Reading substitutions in a minibinder against a predicted nucleotidyltransferase

The target is a predicted nucleotidyltransferase, or possibly one domain of it.

Target sequence: MSRIEQLNRELTRIVEVLIKEYQPEKIILFGSLATNQINEWSDIDLIVIKDTDKSFYERLEEVVKLAKPTIGTNIIVYIPKEIEEIKESMFYVEEILKKGKVIYERSKTMA

Starting binder sequence: SLHEPLTPEEREEIRAEIARLRVILEGLPAAIAAVAASEDPDPELLRGLVIAHNGVVKRINRGLIRLQ

A model of the two together, with the target as the first chain:
Amino acid sequence: MSRIEQLNRELTRIVEVLIKEYQPEKIILFGSLATNQINEWSDIDLIVIKDTDKSFYERLEEVVKLAKPTIGTNIIVYIPKEIEEIKESMFYVEEILKKGKVIYERSKTMA
Amino acid sequence: SLHEPLTPEEREEIRAEIARLRVILEGLPAAIAAVAASEDPDPELLRGLVIAHNGVVKRINRGLIRLQ
Repeated sequence: MSRIEQLNRELTRIVEVLIKEYQPEKIILFGSLATNQINEWSDIDLIVIKDTDKSFYERLEEVVKLAKPTIGTNIIVYIPKEIEEIKESMFYVEEILKKGKVIYERSKTMA
Repeated sequence: SLHEPLTPEEREEIRAEIARLRVILEGLPAAIAAVAASEDPDPELLRGLVIAHNGVVKRINRGLIRLQ
């Protein structure tokens, strides 16, 4: 199996687990997989947005326990308030978000 | 990815590194806020602190995955 196939299979698995078990607001793919610049050492890079009362570290610990990555994977978990503050204060983070691909977003539906 | 069995000593080293990184991680938001609130905020310093924050998060992620 090629490296690209391995990365995409693992990405699909991790995303499905997080949608089902973590129920985030949004998942953004970034880094080499999002820009299609893949090599043998490429990682999966994800930003997860989840509305939660847990600390930043507790969120990281929880998503790693759920996803159980088998390939190099970097997951960052922000709450909605944090991502809004980061976007306004930090040009670098905004550029990552502009170049990233939203691969999941929860529908907000008023009944 | 490289999944080799970890010795108890290696696991303790990873936990210790994570503990040190958590201290840095907890301090970075306050440092960023202080620089942003200063009289003449240095945009290059703010950018550097954001990069440092992201680097610390990546190292914690890597450690947590290895402890799986």

All structures and binding effects here are computed rather than measured, and they may be mistaken.

Following p.Leu64Tyr in the binder, the target is predicted to be bound far worse than by the reference, meaning the best design so far, here the starting one. Binder Leu64, in helix 2, nestles among target Tyr57, Leu60, Glu61 and Val64. With tyrosine, the model finds no reliable arrangement for the complex. The larger, more polar ring probably fits poorly against this target helix.

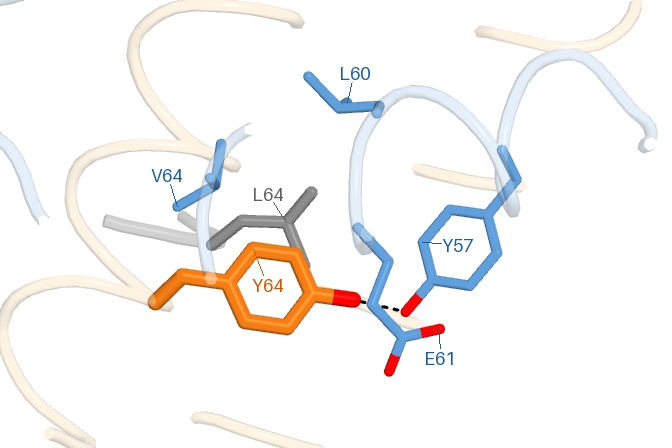
Substitution p.Leu64Tyr, with the old side chain in gray, the new one in orange, and target Tyr57, Leu60, Glu61 and Val64 in blue. These views use one predicted model apiece and draw its polar contacts as dashes; a bond that most other predictions lack is treated as absent in the text.

My read on p.Arg22Leu is a predicted loss in affinity. Binder Arg22, in helix 1, lies against target Tyr57, while the leucine design cannot be placed with confidence. Arginine's long chain and flat, charged tip can both rest on an aromatic ring, which leucine may be too short to imitate.

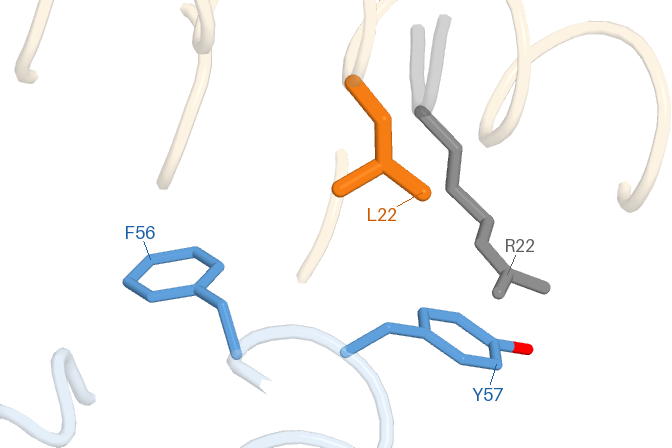
Substitution p.Arg22Leu beside target Phe56 and Tyr57.

The substitution p.Val50Leu makes the binder hold the target about as well, by prediction. Binder Val50, in helix 2, touches target Met90, whereas leucine only grazes target Ser89. That particular methionine contact seems dispensable, and the reference keeps valine.

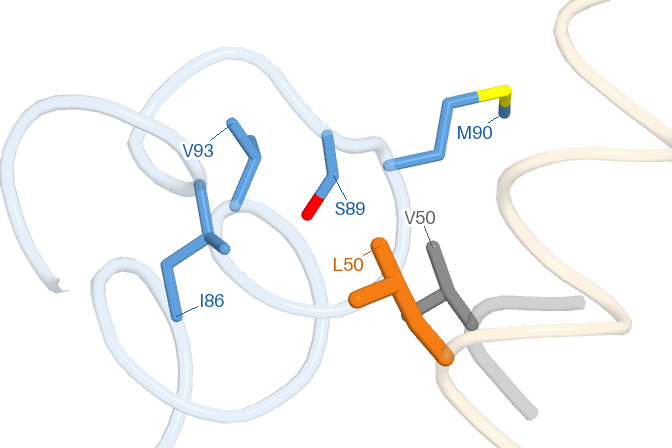
Substitution p.Val50Leu with target Ile86, Ser89, Met90 and Val93.

When p.Leu64Arg is modeled, the complex is greatly destabilized. No dependable binding geometry replaces leucine's fit among target Tyr57, Leu60, Glu61 and Val64. Arginine could in principle pair with the glutamate, but this result and the tyrosine one suggest that the patch prefers a moderately sized, nonpolar side chain.

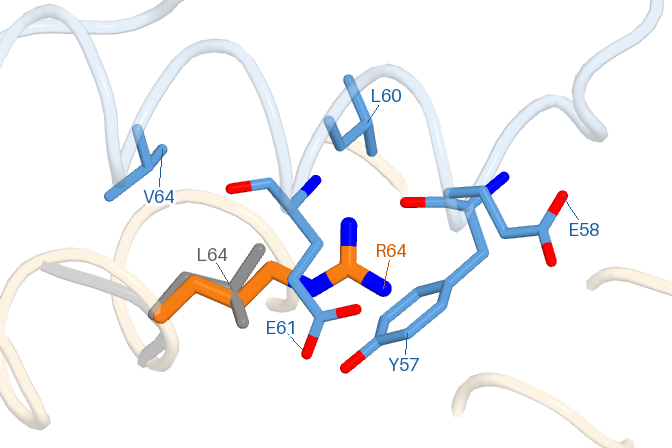
Substitution p.Leu64Arg, laid onto the earlier design's pose, with target Tyr57, Glu58, Leu60, Glu61 and Val64.

Due to p.Asn61Tyr, the predicted interaction is severely undermined. Binder Asn61, in helix 2, meets target strand residues Asn74 and Ile75 and hydrogen bonds to the backbone of the latter. The tyrosine design has no trustworthy placement. A small amide suits an exposed strand backbone, and a bulky ring probably cannot reproduce that geometry.

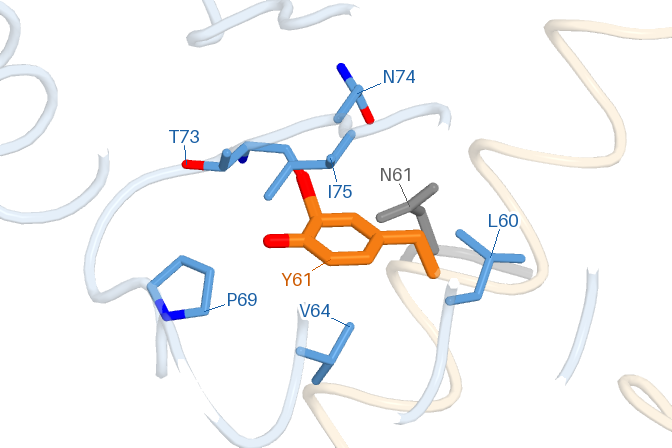
Substitution p.Asn61Tyr with target Leu60, Val64, Pro69, Thr73, Asn74 and Ile75.

With p.Leu25Val on the binder, predicted affinity increases greatly, and this design becomes the reference. Binder Leu25, in helix 1, contacts target Phe56; valine contacts both Phe56 and Tyr57. Next door, binder Glu26 now rests against target Phe56 and hydrogen bonds to its backbone and to target Ser55. Binder Leu64 and Ile65 lose touch with target Leu60 and Val64, respectively. The shorter side chain plausibly lets helix 1 settle more favorably, so part of the benefit may come through its neighbor.

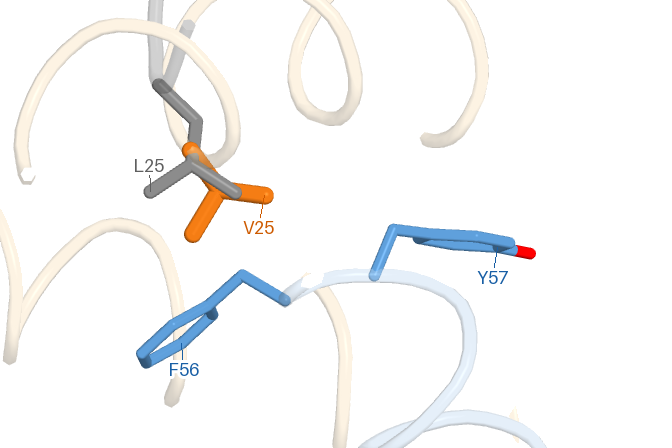
Substitution p.Leu25Val beside target Phe56 and Tyr57.

Following p.Glu26Ala, the target is expected to be bound far worse than by the reference. Binder Glu26 hydrogen bonds to target Ser55 and the backbone of Phe56 and Tyr57, and also leans on both aromatic residues. Alanine makes no lasting contact, and binder His53 loses target Phe56. A carboxylate suits the exposed backbone amides at the start of a helix, which likely explains its value here.

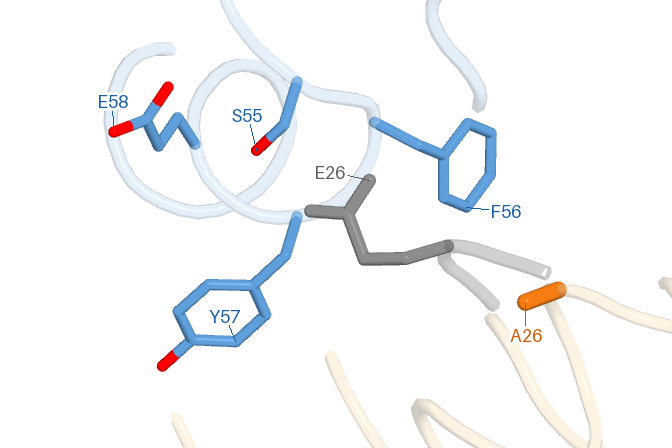
Substitution p.Glu26Ala with target Ser55, Phe56, Tyr57 and Glu58.

For p.Val50Ile, the prediction reads as a loss in affinity. Either side chain touches target Phe91, but distant binder Glu26 loses its hydrogen bond to the target Phe56 backbone and its packing against Tyr57. The added bulk may shift the binder, although the local contacts do not explain the loss.

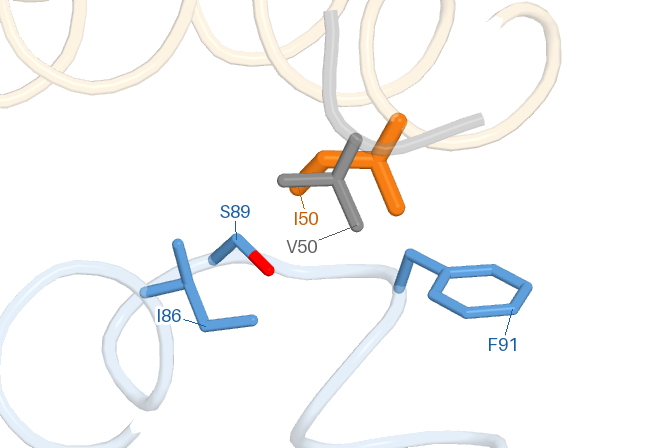
Substitution p.Val50Ile with target Ile86, Ser89 and Phe91.

The substitution p.Ala33Gly makes the binder a weaker partner in the computed complex. Binder Ala33, in helix 1, only brushes target Glu85, and glycine has no persistent contact. So little is lost directly that glycine's tendency to loosen helices is a plausible cause.

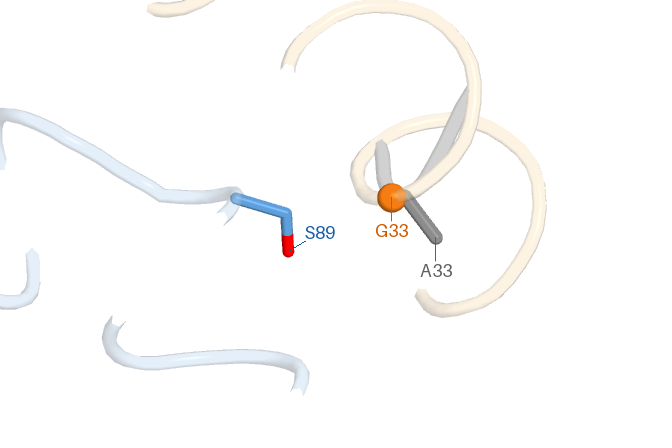
Substitution p.Ala33Gly near target Ser89, with the old binder laid onto the new pose.

When p.Ile51Ser is modeled, the complex is strongly destabilized. Binder Ile51, in helix 2, sits against target Phe91, which the small, polar serine does not engage. Binder Glu26 also loses its packing and backbone hydrogen bond with target Phe56. Removing this hydrophobic support may unsettle the wider interface.

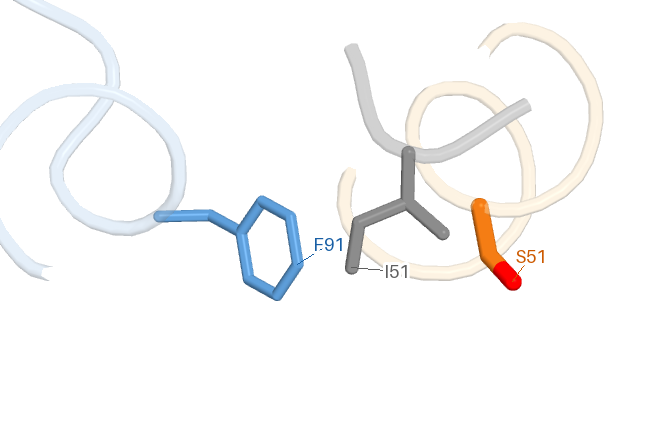
Substitution p.Ile51Ser beside target Phe91.

Due to p.Glu26Phe, the modeled interaction is much weaker. The binder can no longer be positioned reliably. Phenylalanine cannot supply glutamate's hydrogen bonds to target Ser55 and the backbone of Phe56 and Tyr57, and offering a ring to these aromatic residues apparently does not compensate.

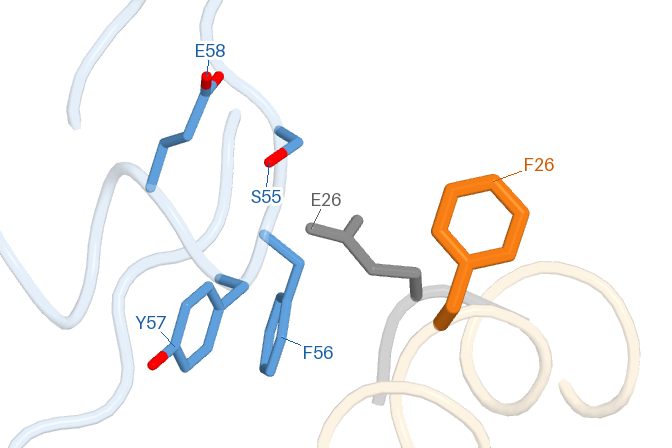
Substitution p.Glu26Phe with target Ser55, Phe56, Tyr57 and Glu58.

With p.Glu26Arg on the binder, predicted affinity falls far below that of the reference. Arginine keeps none of glutamate's contacts, and binder Ile60 loses target Leu60. Arginine is long and polar, but it donates hydrogen bonds. Taken with alanine and phenylalanine, it suggests that this reference needs an acceptor at position 26.

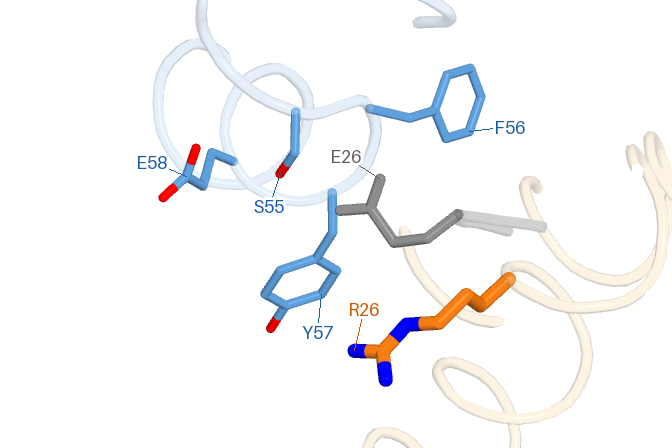
Substitution p.Glu26Arg with target Ser55, Phe56, Tyr57 and Glu58.

Following p.Pro29Gln, the target is predicted to be bound better, and this design becomes the reference. Binder Pro29, in helix 1, scarcely reaches target Phe56, whereas glutamine lies against it. Binder Arg47 and Asn61 gain packing with target Phe91 and Ile75, respectively, and binder Asn54 hydrogen bonds to target Tyr78. Glutamine offers more reach and restores the backbone hydrogen bond donor that proline lacks; either could help. Notice that binder Glu26 gives up its hydrogen bonds to target Ser55 and Phe56, along with its packing on Phe56, so their importance may depend on the surrounding sequence.

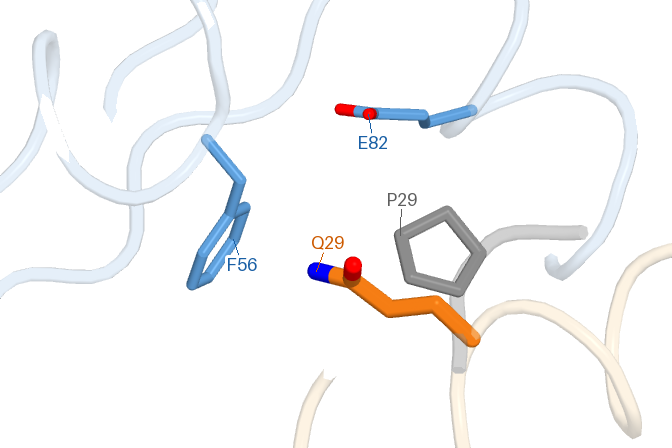
Substitution p.Pro29Gln with target Phe56 and Glu82.

My read on p.Pro43Lys is no real difference in predicted affinity. Binder Pro43, early in helix 2, skims target Glu88, Ser89 and Met90, and lysine skims only Glu88. The salt bridge from binder Arg62 to target Asp43 disappears without evident cost. Position 43 appears peripheral, and proline stays.

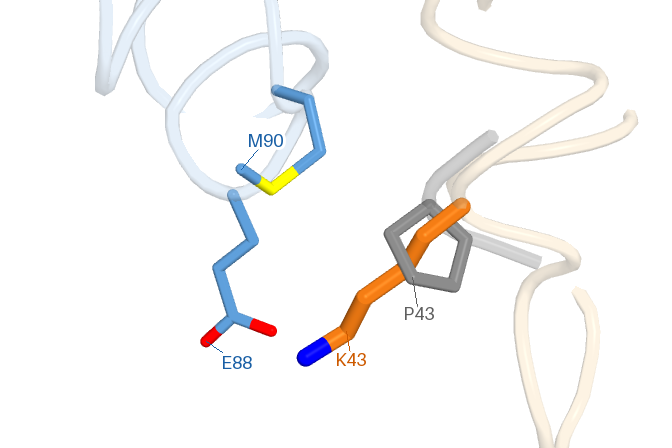
Substitution p.Pro43Lys with target Glu88 and Met90.

The substitution p.Glu44Met leaves computed binding essentially unchanged and is not kept. Binder Glu44, in helix 2, makes glancing contact with target Met90, and methionine finds no steady partner. Added hydrophobicity presumably offers little when it is not buried against the target.

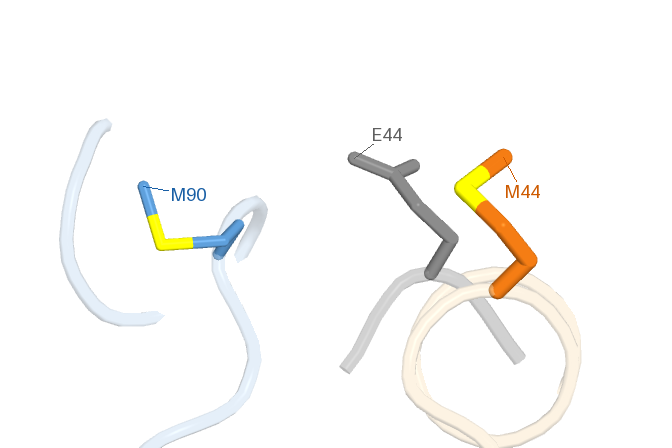
Substitution p.Glu44Met near target Met90.

When p.Val50Ile is modeled on the present reference, the complex is about as stable as before. Both side chains contact target Ile86 and Phe91, though binder Arg47 loses target Met90 and Phe91. The same substitution is unfavorable in the design with Pro29, so its effect seems to depend on context. Valine is retained.

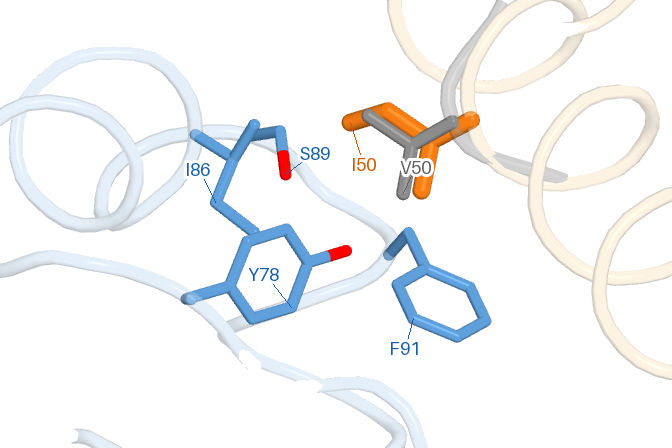
Substitution p.Val50Ile with target Tyr78, Ile86, Ser89 and Phe91.

Due to p.Ile18Trp, the predicted interaction is badly undermined. Binder Ile18, in helix 1, rests on target Tyr57, but tryptophan meets target Glu61 instead. Binder Ile60 and Leu64 lose target Leu60 and Tyr57, respectively. The large ring probably disrupts the hydrophobic cluster shared by the two binder helices.

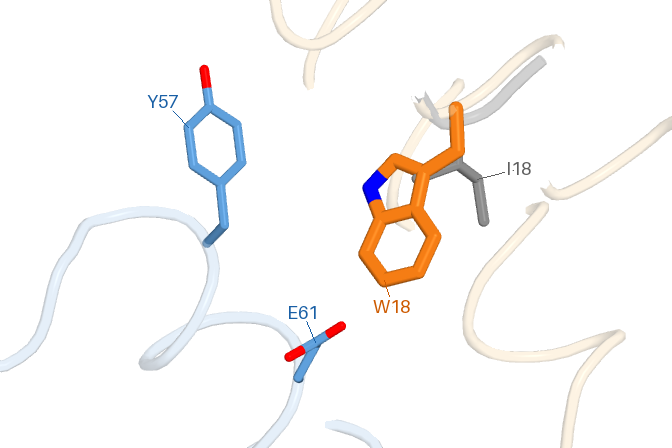
Substitution p.Ile18Trp with target Tyr57 and Glu61.

With p.Arg47Asp on the binder, predicted affinity increases, and this design becomes the reference. Binder Arg47, in helix 2, lies along target Met90 and Phe91. Aspartate still touches Met90 and adds a hydrogen bond to its backbone, plausibly accepting from an exposed amide at the start of that target helix. This appears to outweigh the losses: binder Ile51 leaves target Phe91, and binder Asn54 leaves target Ile76 and no longer hydrogen bonds to Tyr78.

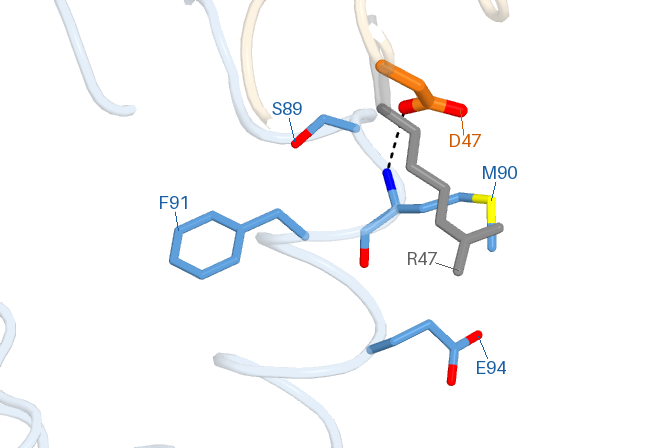
Substitution p.Arg47Asp with target Ser89, Met90, Phe91 and Glu94.

Following p.Ile18Leu, the target is expected to be bound about as well as by the reference. Leucine touches target Tyr57 more lightly than isoleucine does, while binder Val57 gains contact with target Leu60. An aliphatic side chain of the same size seems tolerated where tryptophan is not. Isoleucine stays.

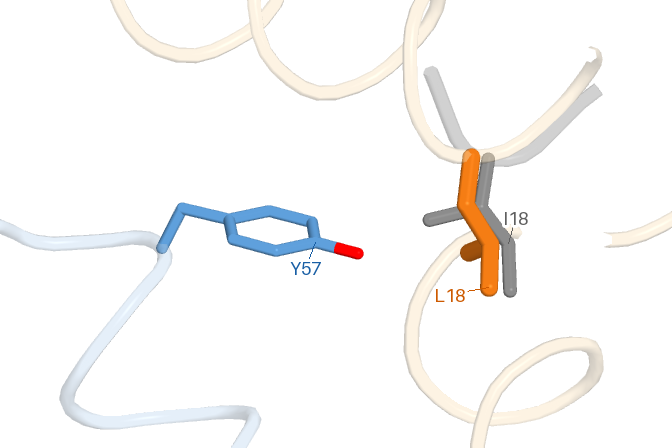
Substitution p.Ile18Leu beside target Tyr57.

The best design overall carries p.Leu25Val, p.Pro29Gln and p.Arg47Asp. It is predicted to bind far better than the start, with a confidently modeled interface.

Final binder sequence: SLHEPLTPEEREEIRAEIARLRVIVEGLQAAIAAVAASEDPDPELLDGLVIAHNGVVKRINRGLIRLQ

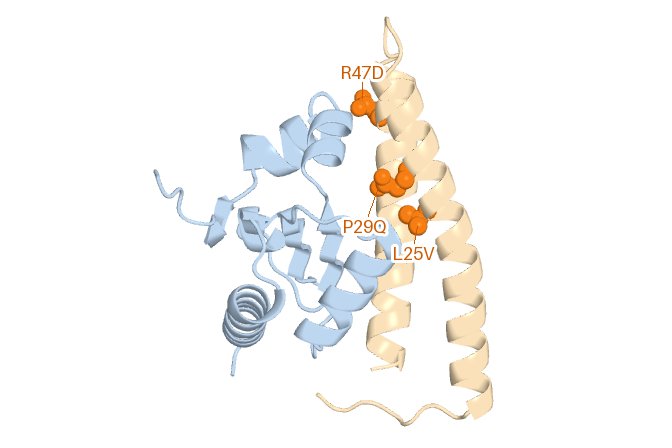
The whole final complex, with the target in pale blue, the binder in pale orange, and side chains that differ from the start as orange spheres.

The predictions favor a binder that covers target Phe56, Tyr57 and the rest of their helix face without crowding it. That means modest aliphatic side chains at binder positions 18, 25, 57, 60 and 64, supported by Arg22, Gln29 and His53. Against target Ile86 and Phe91, valine suffices at binder position 50, and the larger side chains tried there bring no gain.

They also favor polar groups that reach the target backbone: binder Asn61 at target Ile75, and binder Asp47 at target Met90. Binder Glu26 and Ile51 are worth keeping because replacing them is very costly in an earlier reference, although neither is among the final design's main contacts.

The predictions argue against the bulky aromatics tried at binder positions 18, 26, 61 and 64, arginine at 26 or 64, alanine at 26, leucine at 22, proline at 29, glycine at 33 and serine at 51. The substitutions at peripheral positions 43 and 44 make little difference, so the modeled priorities are close hydrophobic fit and well-placed hydrogen bonds to the backbone.